User: A loop tryptophan stands out among the strands and glutamates of this site on Immunity protein 51 from Isosphaeraceae. How does my antibody Fv meet it?

Target: MGGEAYFVAPDACPRRSVSDHVQQLTATGYPCREEADEWGHWVVFDGLESTLNFTVEEGVAVFATFEMAVMNDPPELFDAVERAFAEAGWETGPVEEG

Starting Fv: VH: QVQLQESGPGLVAPSQSLSITCTVSGFFLIGFPVNWVRQPPGKGLEWLGMILYDGDTSYNSALKSRLSISKDNSKSQVFLKMNSLHTDDTARYYCARQSRGQFTYWGQGTTLTVSS VL: DIVLTQSPASLSASVGETVTITCRASGNIDNKLAWYQQKQGKSPQLLVYYANNLADGVPSRFSGSGSGTQYSLKINSLQPDDFGSYYCQHGYSTPFTFGGGTKLEIK

Predicted starting complex, target first:
């Protein structure tokens, strides 16, 4: 558990569910599955520690937080996740102002 | 580097209200749930409640009528309010960042004493 | 509300010994159990998540096990730094709850 990244679906972006994103992410070579709870739509990668958490509004994924386990997981996972969101038309989300 | 820091009044009289602020840095509140946990002197940990990244809340069943959690994402602050304080509310109060169902980062805690 | 019953409440042991702490849930929590260590005067720190996964940086002499309603934390070859309090916590459903704690003291 180390670095974080944020992704945001712009207003013009096609409406996609978490399941749609899981399918796309699985195609990156890092199989993953949704772990739905009362506190979020979490996506876990098989055999890895990194996670995604989706914010969902009326069945549509609108925001995602990627928590990367920089010590234990391959750094290429972040590149694959970033590429998958870019292909979905998502942008890098808000950053903390310094 | 992820940090959480609690700040509160320290000493409050019975029947008054408590307000504690959790200020976070190194991450965005829109991305993570935050939980409040307290620990009376010499006793165990007691979960108080949480606020989700979308603002929804959940509370300890025994305390829910007296608790309110809110946040301001732009100020990186989470707020705990507790009404109708009793001496039994004397404790160290922590905020913690949640990942899935676990509390991965904790603040140092702030002590509240409820005394006349 | 799921109640976690932790035992023993206190434990004395010598450096180099192996100890086991248990946590019993009042209902099935599907391995969504965490263990925390709290040293005197400090905040709790996550040791184990999802019953048997070590948090980043935790020594391999710690291990978690269990399923359903019965869970354990084992500490092999106790070190001086291991003395303090230990808490289990379920993340299965709200409200979250903690076990009553186990105080581990040097003998």
């Amino acid at each position: 558990m180390g670095g974080e990244a944020y992704f945001v679906a712009p207003d013009a972006c096609p409406r996609r569910s978490v399941s749609d994103h899981v399918q796309q992410l699985t195609a990156t070579g890092y199989p993953c599955r949704e772990e739905a709870d009362e506190w979020g739509h979490w996506v876990v990668f098989d055999g890895l520690e990194s996670t995604l958490n989706f914010t969902v509004e009326e069945g549509v994924a609108v925001f995602a937080t990627f928590e990367m386990a920089v010590m234990n997981d391959p750094p290429e996972l972040f590149d694959a996740v970033e590429r998958a969101f870019a292909e979905a038309g998502w942008e890098t989300g808000p950053v903390e102002e310094g | 580097q992820v940090q959480l820091q609690e700040s509160g009044p320290g000493l409050v009289a019975p029947s008054q209200s408590l307000s504690i602020t959790c200020t976070v840095s190194g991450f965005f509140l829109i991305g993570f749930p935050v939980n409040w946990v307290r620990q009376p002197p010499g006793k165990g940990l007691e979960w108080l409640g949480m606020i989700l990244y979308d603002g929804d809340t959940s509370y300890n069943s025994a305390l829910k009528s007296r608790l309110s959690i809110s946040k301001d994402n732009s100020k990186s602050q989470v707020f705990l309010k507790m009404n109708s304080l009793h001496t039994d509310d004397t404790a160290r109060y922590y905020c913690a960042r949640q990942s899935r169902g676990q509390f991965t980062y904790w603040g140092q805690g702030t002590t509240l004493t409820v005394s006349s | 509300d799921i109640v976690l019953t932790q035992s023993p409440a206190s434990l004395s042991a010598s450096v180099g010994e192996t100890v086991t702490i248990t946590c019993r849930a009042s209902g099935n929590i599907d391995n969504k159990l965490a263990w925390y260590q709290q040293k005197q005067g400090k905040s709790p720190q996550l040791l184990v998540y999802y019953a048997n996964n070590l948090a980043d940086g935790v020594p391999s002499r710690f291990s978690g096990s269990g399923s359903g309603t019965q869970y354990s934390l084992k500490i092999n070859s106790l070190q001086p730094d291991d003395f303090g309090s230990y808490y289990c916590q379920h993340g299965y459903s709200t409200p979250f709850t903690f076990g009553g704690g186990t105080k581990l003291e040097i003998k």

Advisor: That is target Trp39, surrounded by VH Met50, VH Leu52, VH Gln98, VL Thr94 and VL Phe96. Nearby, CDR-H3 arginines pair with target glutamates, while CDR-H1 lies against the strands. Every structure and binding effect here is computed, not measured. Numbering is sequential along each chain, and residues without a VH or VL label are the target's.

User: Should I prioritize VH F28L/S99R/R100P with VL T94S when choosing which binders to make?

Advisor: No, deprioritize it; predicted binding falls sharply. The original residues contact target Tyr6, Glu67, Glu35 and Glu38, respectively. The mutant cannot be placed reliably, so its contacts are unknown and no single substitution takes the blame.

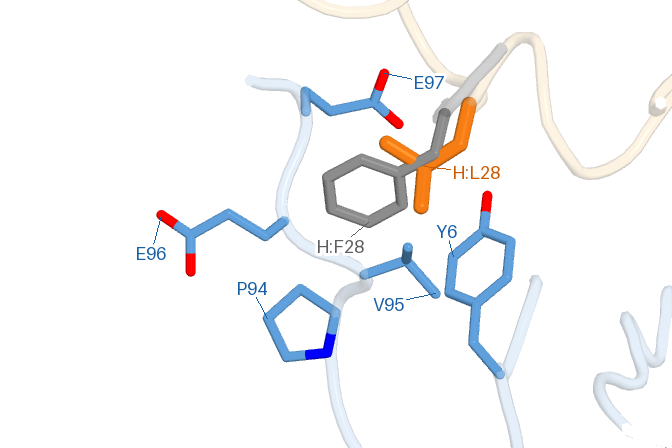
VH F28L near target Tyr6 and Pro94, with the old side chain gray, the new one orange and target residues blue. Dashes in these pictures mark polar contacts in a single prediction; some don't hold up in repeat predictions, and the text doesn't count them.

User: What would you expect from VH F28V/G31Y/Y53L with VL T94N?

Advisor: Expect much weaker binding, likely. Again, no dependable pose emerges. VH Gly31 lies close to target Phe63 and Thr65, where a tyrosine might not fit, but three other substitutions cloud that inference.

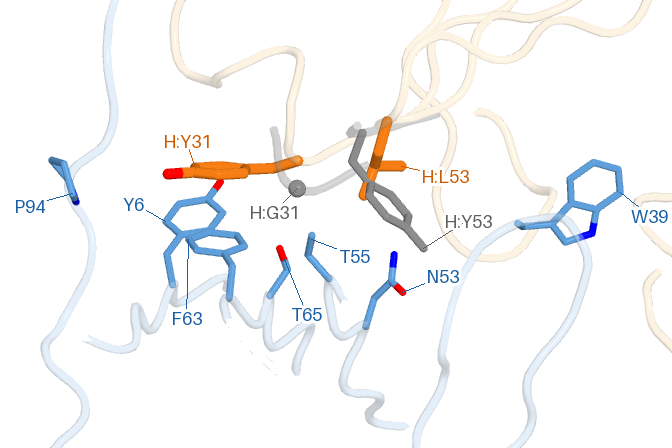
VH Y53L and G31Y with target Trp39, Thr55, Phe63 and Thr65.

User: Tell me if VH F28L alone compromises binding.

Advisor: It doesn't; it is predicted to strengthen it, and this mutant becomes the current lead. The CDR-H1 leucine keeps the backbone hydrogen bond to target Tyr6 and still rests against Tyr6 and Pro94, while giving up Val95 and Glu96. A ring seems unnecessary here, though the contacts don't explain the gain.

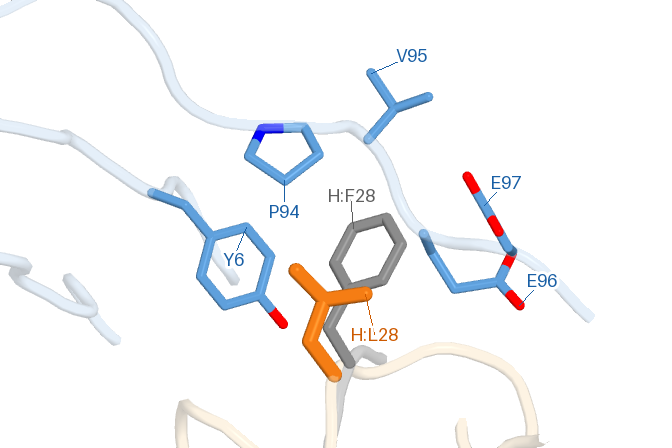
VH F28L beside target Tyr6, Pro94, Val95 and Glu96.

User: Indicate whether VH S99R raises, lowers, or preserves binding.

Advisor: It lowers predicted binding, so the current lead stays. In CDR-H3, serine's hydrogen bond to target Glu67 becomes a salt bridge, and arginine also reaches Trp42, Thr51 and the Glu49 backbone. However, VH Arg100 loses its backbone hydrogen bond to Trp39, and VL Tyr50 its packing against Glu35. Those losses may outweigh the additions.

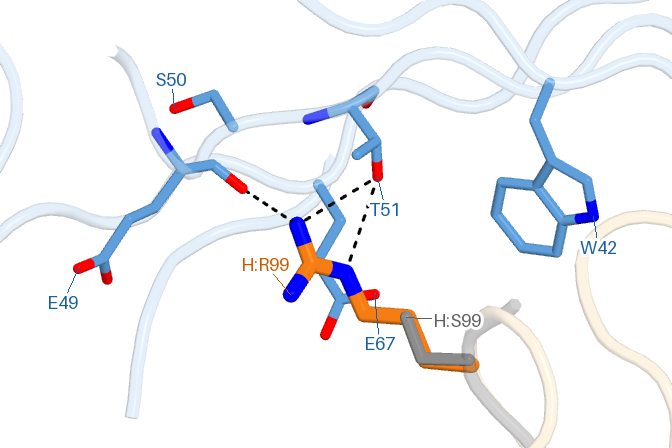
VH S99R among target Trp42, Glu49, Thr51 and Glu67.

User: Should I prioritize VH Y53N?

Advisor: Yes, prioritize it; predicted binding rises greatly, making this the current lead. The CDR-H2 tyrosine only leans on target Thr55, whereas asparagine also hydrogen-bonds to it. The backbones of VH Ile30 and VH Gly31 gain bonds to target Thr55 and Asn53, and VH Pro33 meets Trp42, although VL Tyr50 loses its packing against Glu35. The smaller side chain probably lets CDR-H1 settle onto the strands.

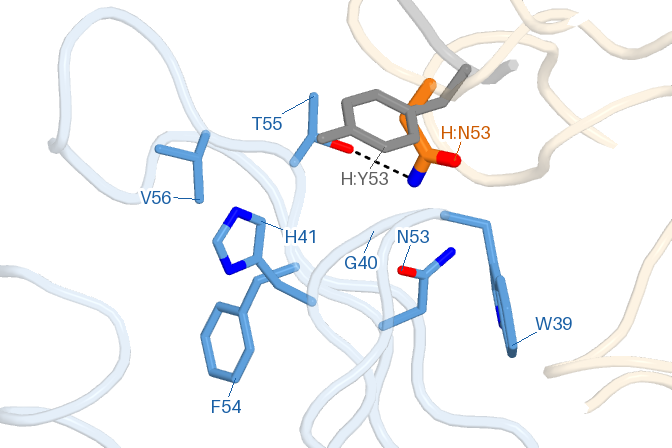
VH Y53N near target Gly40, Asn53 and Thr55.

User: What would you expect if VH Q98M were applied?

Advisor: Expect roughly unchanged binding, so it isn't kept. This CDR-H3 glutamine now only grazes target Trp39. Methionine packs against that ring and VH Ser99 gains contact with Trp42, but VH Arg100 loses its backbone bond to Trp39, perhaps an even trade.

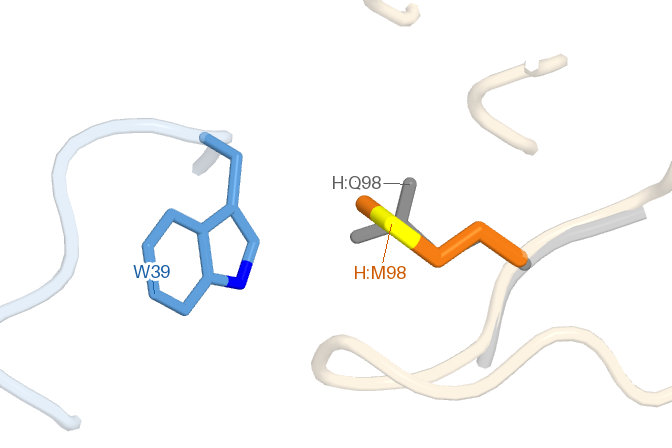
VH Q98M beside target Trp39.

User: Tell me if VH S99R compromises binding in the current lead.

Advisor: No, predicted binding is intact, though no better, and serine stays. Arginine makes its earlier contacts plus one with target Met1, and again costs VH Arg100 its bond to Trp39. The VL Tyr50 packing is already gone, which may explain why the same substitution is now tolerated.

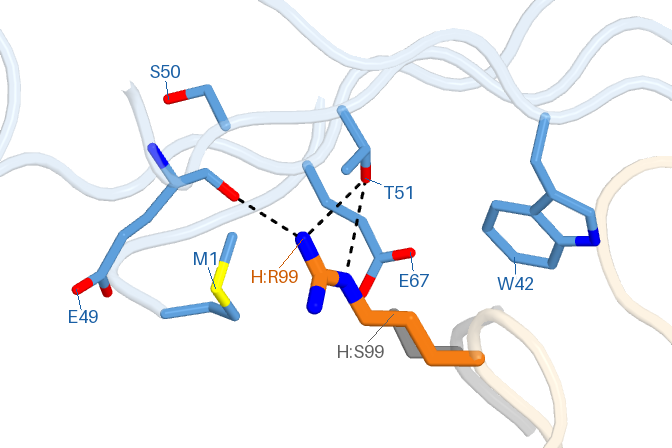
VH S99R with target Met1, Trp42, Thr51 and Glu67.

User: Indicate whether VH S99E raises, lowers, or preserves binding.

Advisor: It lowers modelled binding steeply and is dropped. The hydrogen bond to target Glu67 gives way to two neighboring negative charges, which probably repel. Glutamate and VH Phe32 gain contact with Trp42, but VH Pro33 loses it, and CDR-H1 loses backbone bonds to Tyr6 and Thr65.

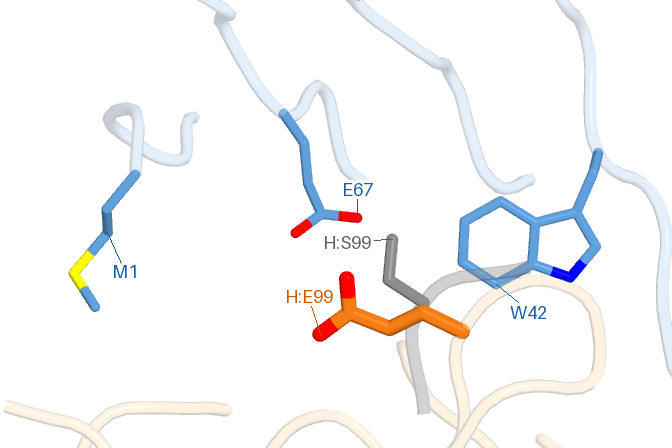
VH S99E near target Trp42 and Glu67.

User: Should I prioritize VH I30Y/S99R with VL G91F/Y92S?

Advisor: Yes; predicted binding rises, and all four enter the current lead. VH Tyr30 keeps isoleucine's backbone bond to target Thr55 and its contact with Phe63, adding packing against Thr55 and a hydrogen bond to Glu57. VH Arg99 pairs with Glu67, again at the cost of the VH Arg100 bond to Trp39. Both CDR-L3 positions only skim Trp39, before and after. The tyrosine plausibly contributes, but no mutant isolates it.

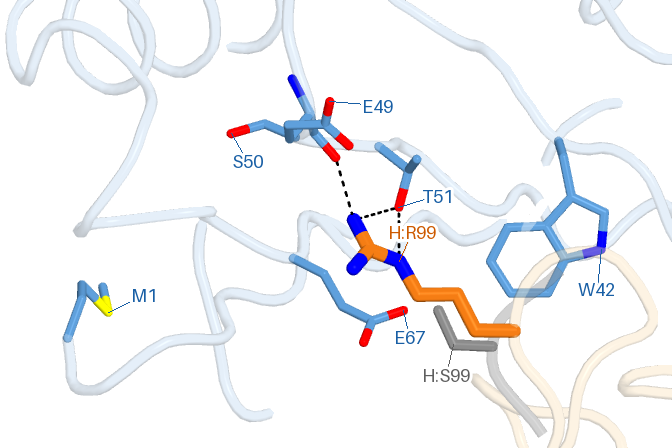
VH S99R amid target Trp42, Glu49, Thr51 and Glu67.

User: What would you expect from VH R100P?

Advisor: Expect far weaker binding, likely, so arginine stays. Proline touches target Trp42 and Thr51 but loses the Glu35 salt bridge and the Val44 contact. VH Phe32 and VH Arg99 also lose packing, and VL Asp56 comes near the like-charged Glu49. Both the missing charge and proline's constrained backbone may matter.

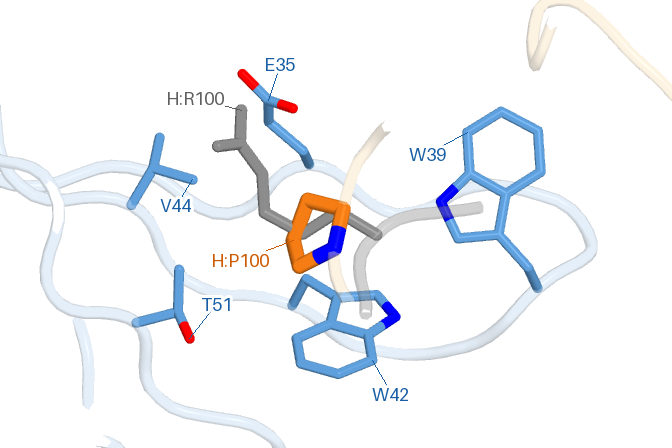
VH R100P with target Glu35, Trp42, Val44 and Thr51.

User: Tell me if VH G26T/G31R/F32L with VL F91L compromises binding.

Advisor: Yes, predicted binding is severely compromised, and the current lead stands. There, VH Gly31 bonds through its backbone to target Thr65 and VH Phe32 lies against Glu4, Tyr6, Thr65 and Glu67, while the other two positions hardly engage. Disturbing that CDR-H1 pair is a plausible cause, but the mutant has no trustworthy pose to confirm it.

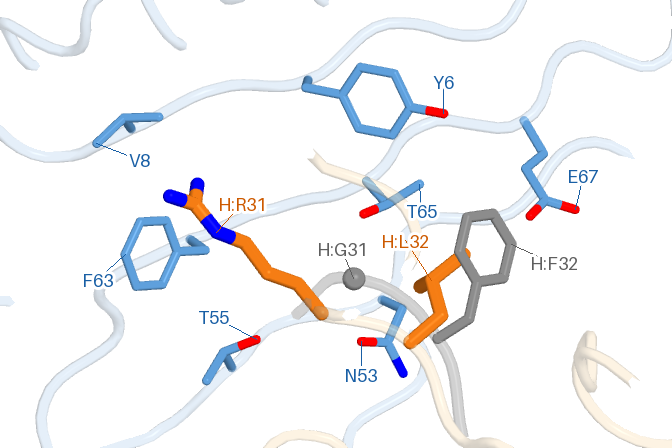
VH F32L and G31R near target Tyr6, Phe63, Thr65 and Glu67.

User: Indicate whether VH L28R raises, lowers, or preserves binding.

Advisor: It preserves predicted binding, and leucine remains. Arginine keeps the backbone bond to target Tyr6, extends along Phe63, Val95 and Glu96, bonds to the Pro94 backbone and forms a salt bridge with Glu97. The cost of ordering and desolvating a long, charged side chain may cancel these additions.

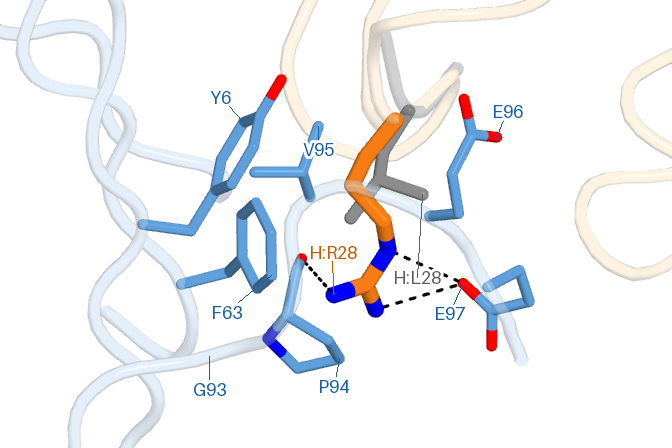
VH L28R beside target Tyr6, Phe63, Pro94 and Glu97.

User: Should I prioritize VH G31Q?

Advisor: No, deprioritize it; predicted binding falls. Glutamine presses against target Phe63 and Thr65 but lacks glycine's backbone bond to Thr65. Despite some new packing elsewhere, VH Leu28 loses its bond to Tyr6, VH Phe32 leaves that ring and VH Pro33 leaves Trp42. A bulky side chain here seems to displace the loop.

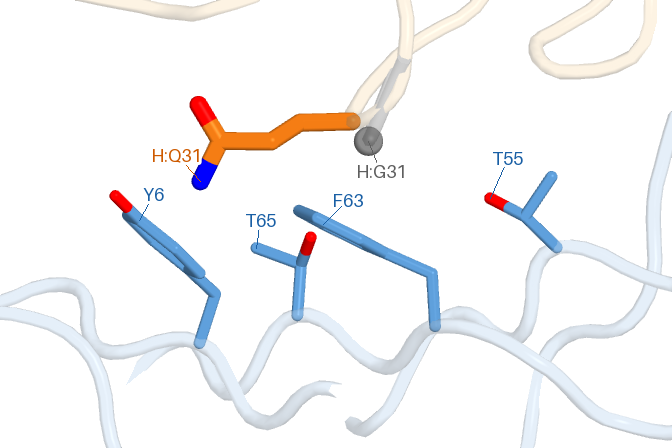
VH G31Q with target Tyr6, Phe63 and Thr65.

User: What would you expect if VL Y49F were applied?

Advisor: Expect about the same binding, so the current lead is unchanged. Removing this framework hydroxyl removes a hydrogen bond to target Glu49, and VL Thr94 loses its backbone bond to Glu38. Neither bond appears essential.

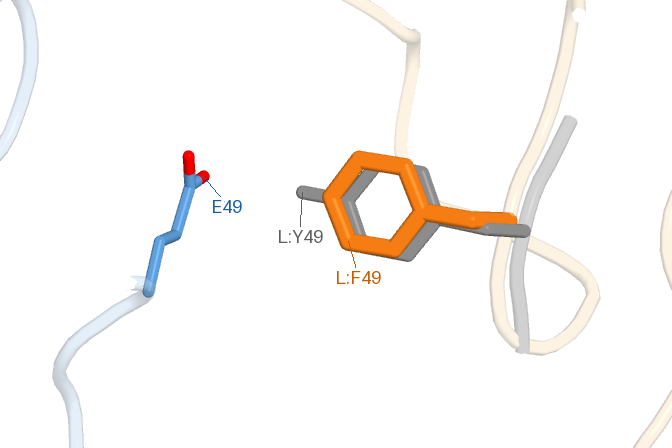
VL Y49F beside target Glu49.

User: Tell me if VL S93G compromises binding.

Advisor: No, modelled binding is intact, with no gain to carry forward. Either residue at this CDR-L3 position merely brushes target Glu38 and Trp39, so there is apparently little to lose.

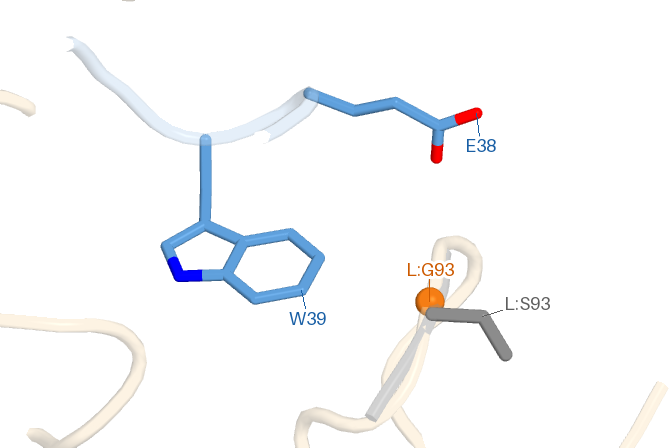
VL S93G near target Glu38 and Trp39.

User: Indicate whether VH F32W/R99Y with VL D56I/T94I raises, lowers, or preserves binding.

Advisor: It preserves computed binding and isn't adopted. VH Trp32 gains a hydrogen bond to target Glu4 but leaves Tyr6, and VH Tyr99 retains only packing against Thr51. VL Ile94 trades hydrogen bonds to Glu38 for contact with Trp39, while VL Ile56 loses a faint touch with Asn72. Gains and losses may offset each other.

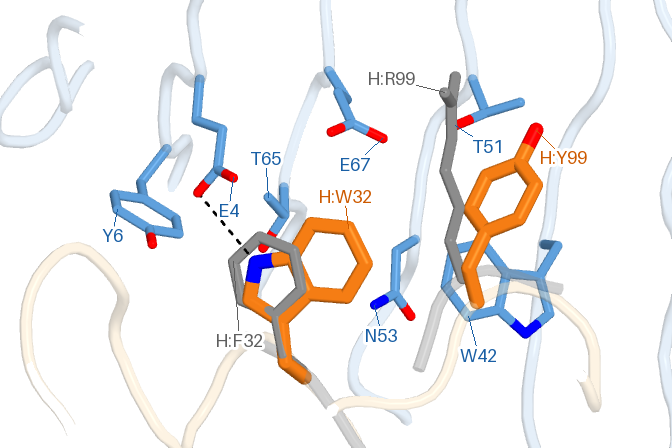
VH F32W and R99Y among target Glu4, Tyr6, Thr51 and Glu67.

User: Should I prioritize VH Y30I/P33A/Q98S/R99T?

Advisor: No; predicted binding falls. VH Ile30 lacks the bonds to target Thr55 and Glu57, while VH Ala33 and VH Ser98 let go of Trp42 and Trp39. VH Thr99 offers Glu67 a hydrogen bond in place of a salt bridge, and VH Asn53 loses packing against Thr55. The smaller side chains probably thin the interface, though their effects can't be separated.

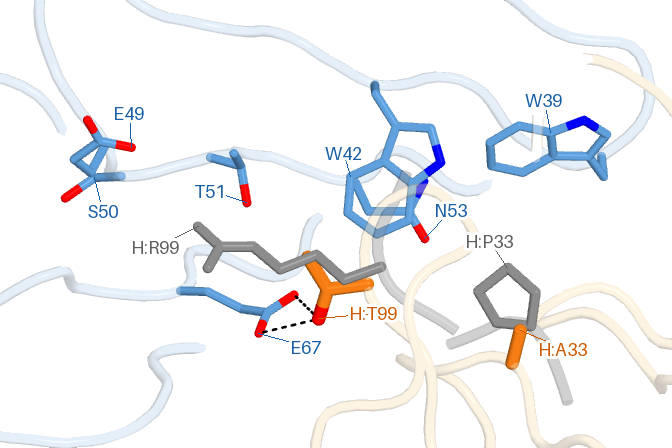
VH R99T and P33A with target Trp39, Trp42, Thr51 and Glu67.

User: What would you expect from VH F27W?

Advisor: Expect roughly unchanged binding, and phenylalanine stays. Both rings at this CDR-H1 position make only glancing contact with target Glu4 and Tyr6, so the extra bulk seems to go unused.

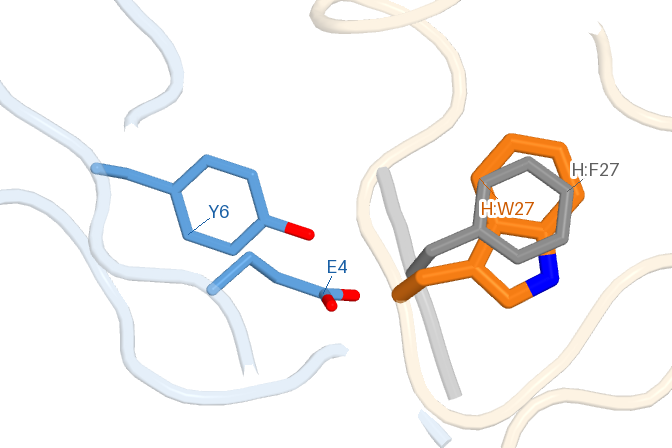
VH F27W near target Glu4 and Tyr6.

User: Which design is best overall?

Advisor: The current lead, carrying VH F28L/I30Y/Y53N/S99R and VL G91F/Y92S. It is predicted to bind far better than the starting Fv, with a confidently modelled interface.

Final Fv: VH: QVQLQESGPGLVAPSQSLSITCTVSGFLLYGFPVNWVRQPPGKGLEWLGMILNDGDTSYNSALKSRLSISKDNSKSQVFLKMNSLHTDDTARYYCARQRRGQFTYWGQGTTLTVSS VL: DIVLTQSPASLSASVGETVTITCRASGNIDNKLAWYQQKQGKSPQLLVYYANNLADGVPSRFSGSGSGTQYSLKINSLQPDDFGSYYCQHFSSTPFTFGGGTKLEIK

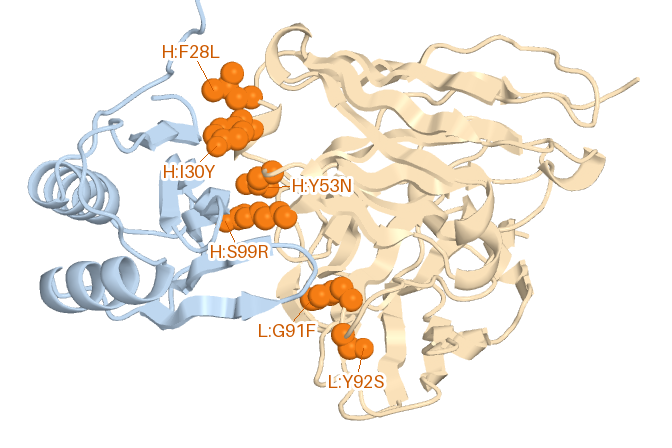
The final complex, with the target pale blue, the binder pale orange and side chains that differ from the start as orange spheres.

User: What does this target want from a binder?

Advisor: The predictions favor CDR-H1 lying close against the strands, with backbone bonds to target Tyr6, Thr55 and Thr65. That goes with leucine or arginine at VH 28, probably tyrosine at VH 30, glycine at VH 31 and an aromatic ring at VH 32. The clearest single gain comes from a compact hydrogen-bonding asparagine at VH 53, facing target Thr55.

They also favor positive charge toward the glutamates, especially VH Arg100 at target Glu35. VH Arg97 pairs with Glu4 and Glu67, and VH Met50, VH Leu52 and VL Phe96 give Trp39 a hydrophobic cradle, though no mutant probes these four. VH 99 accepts serine or, depending on its surroundings, arginine.

They disfavor glutamate at VH 99, proline at VH 100 and bulk at VH 31, each of which also disturbs its neighbors' contacts with the target.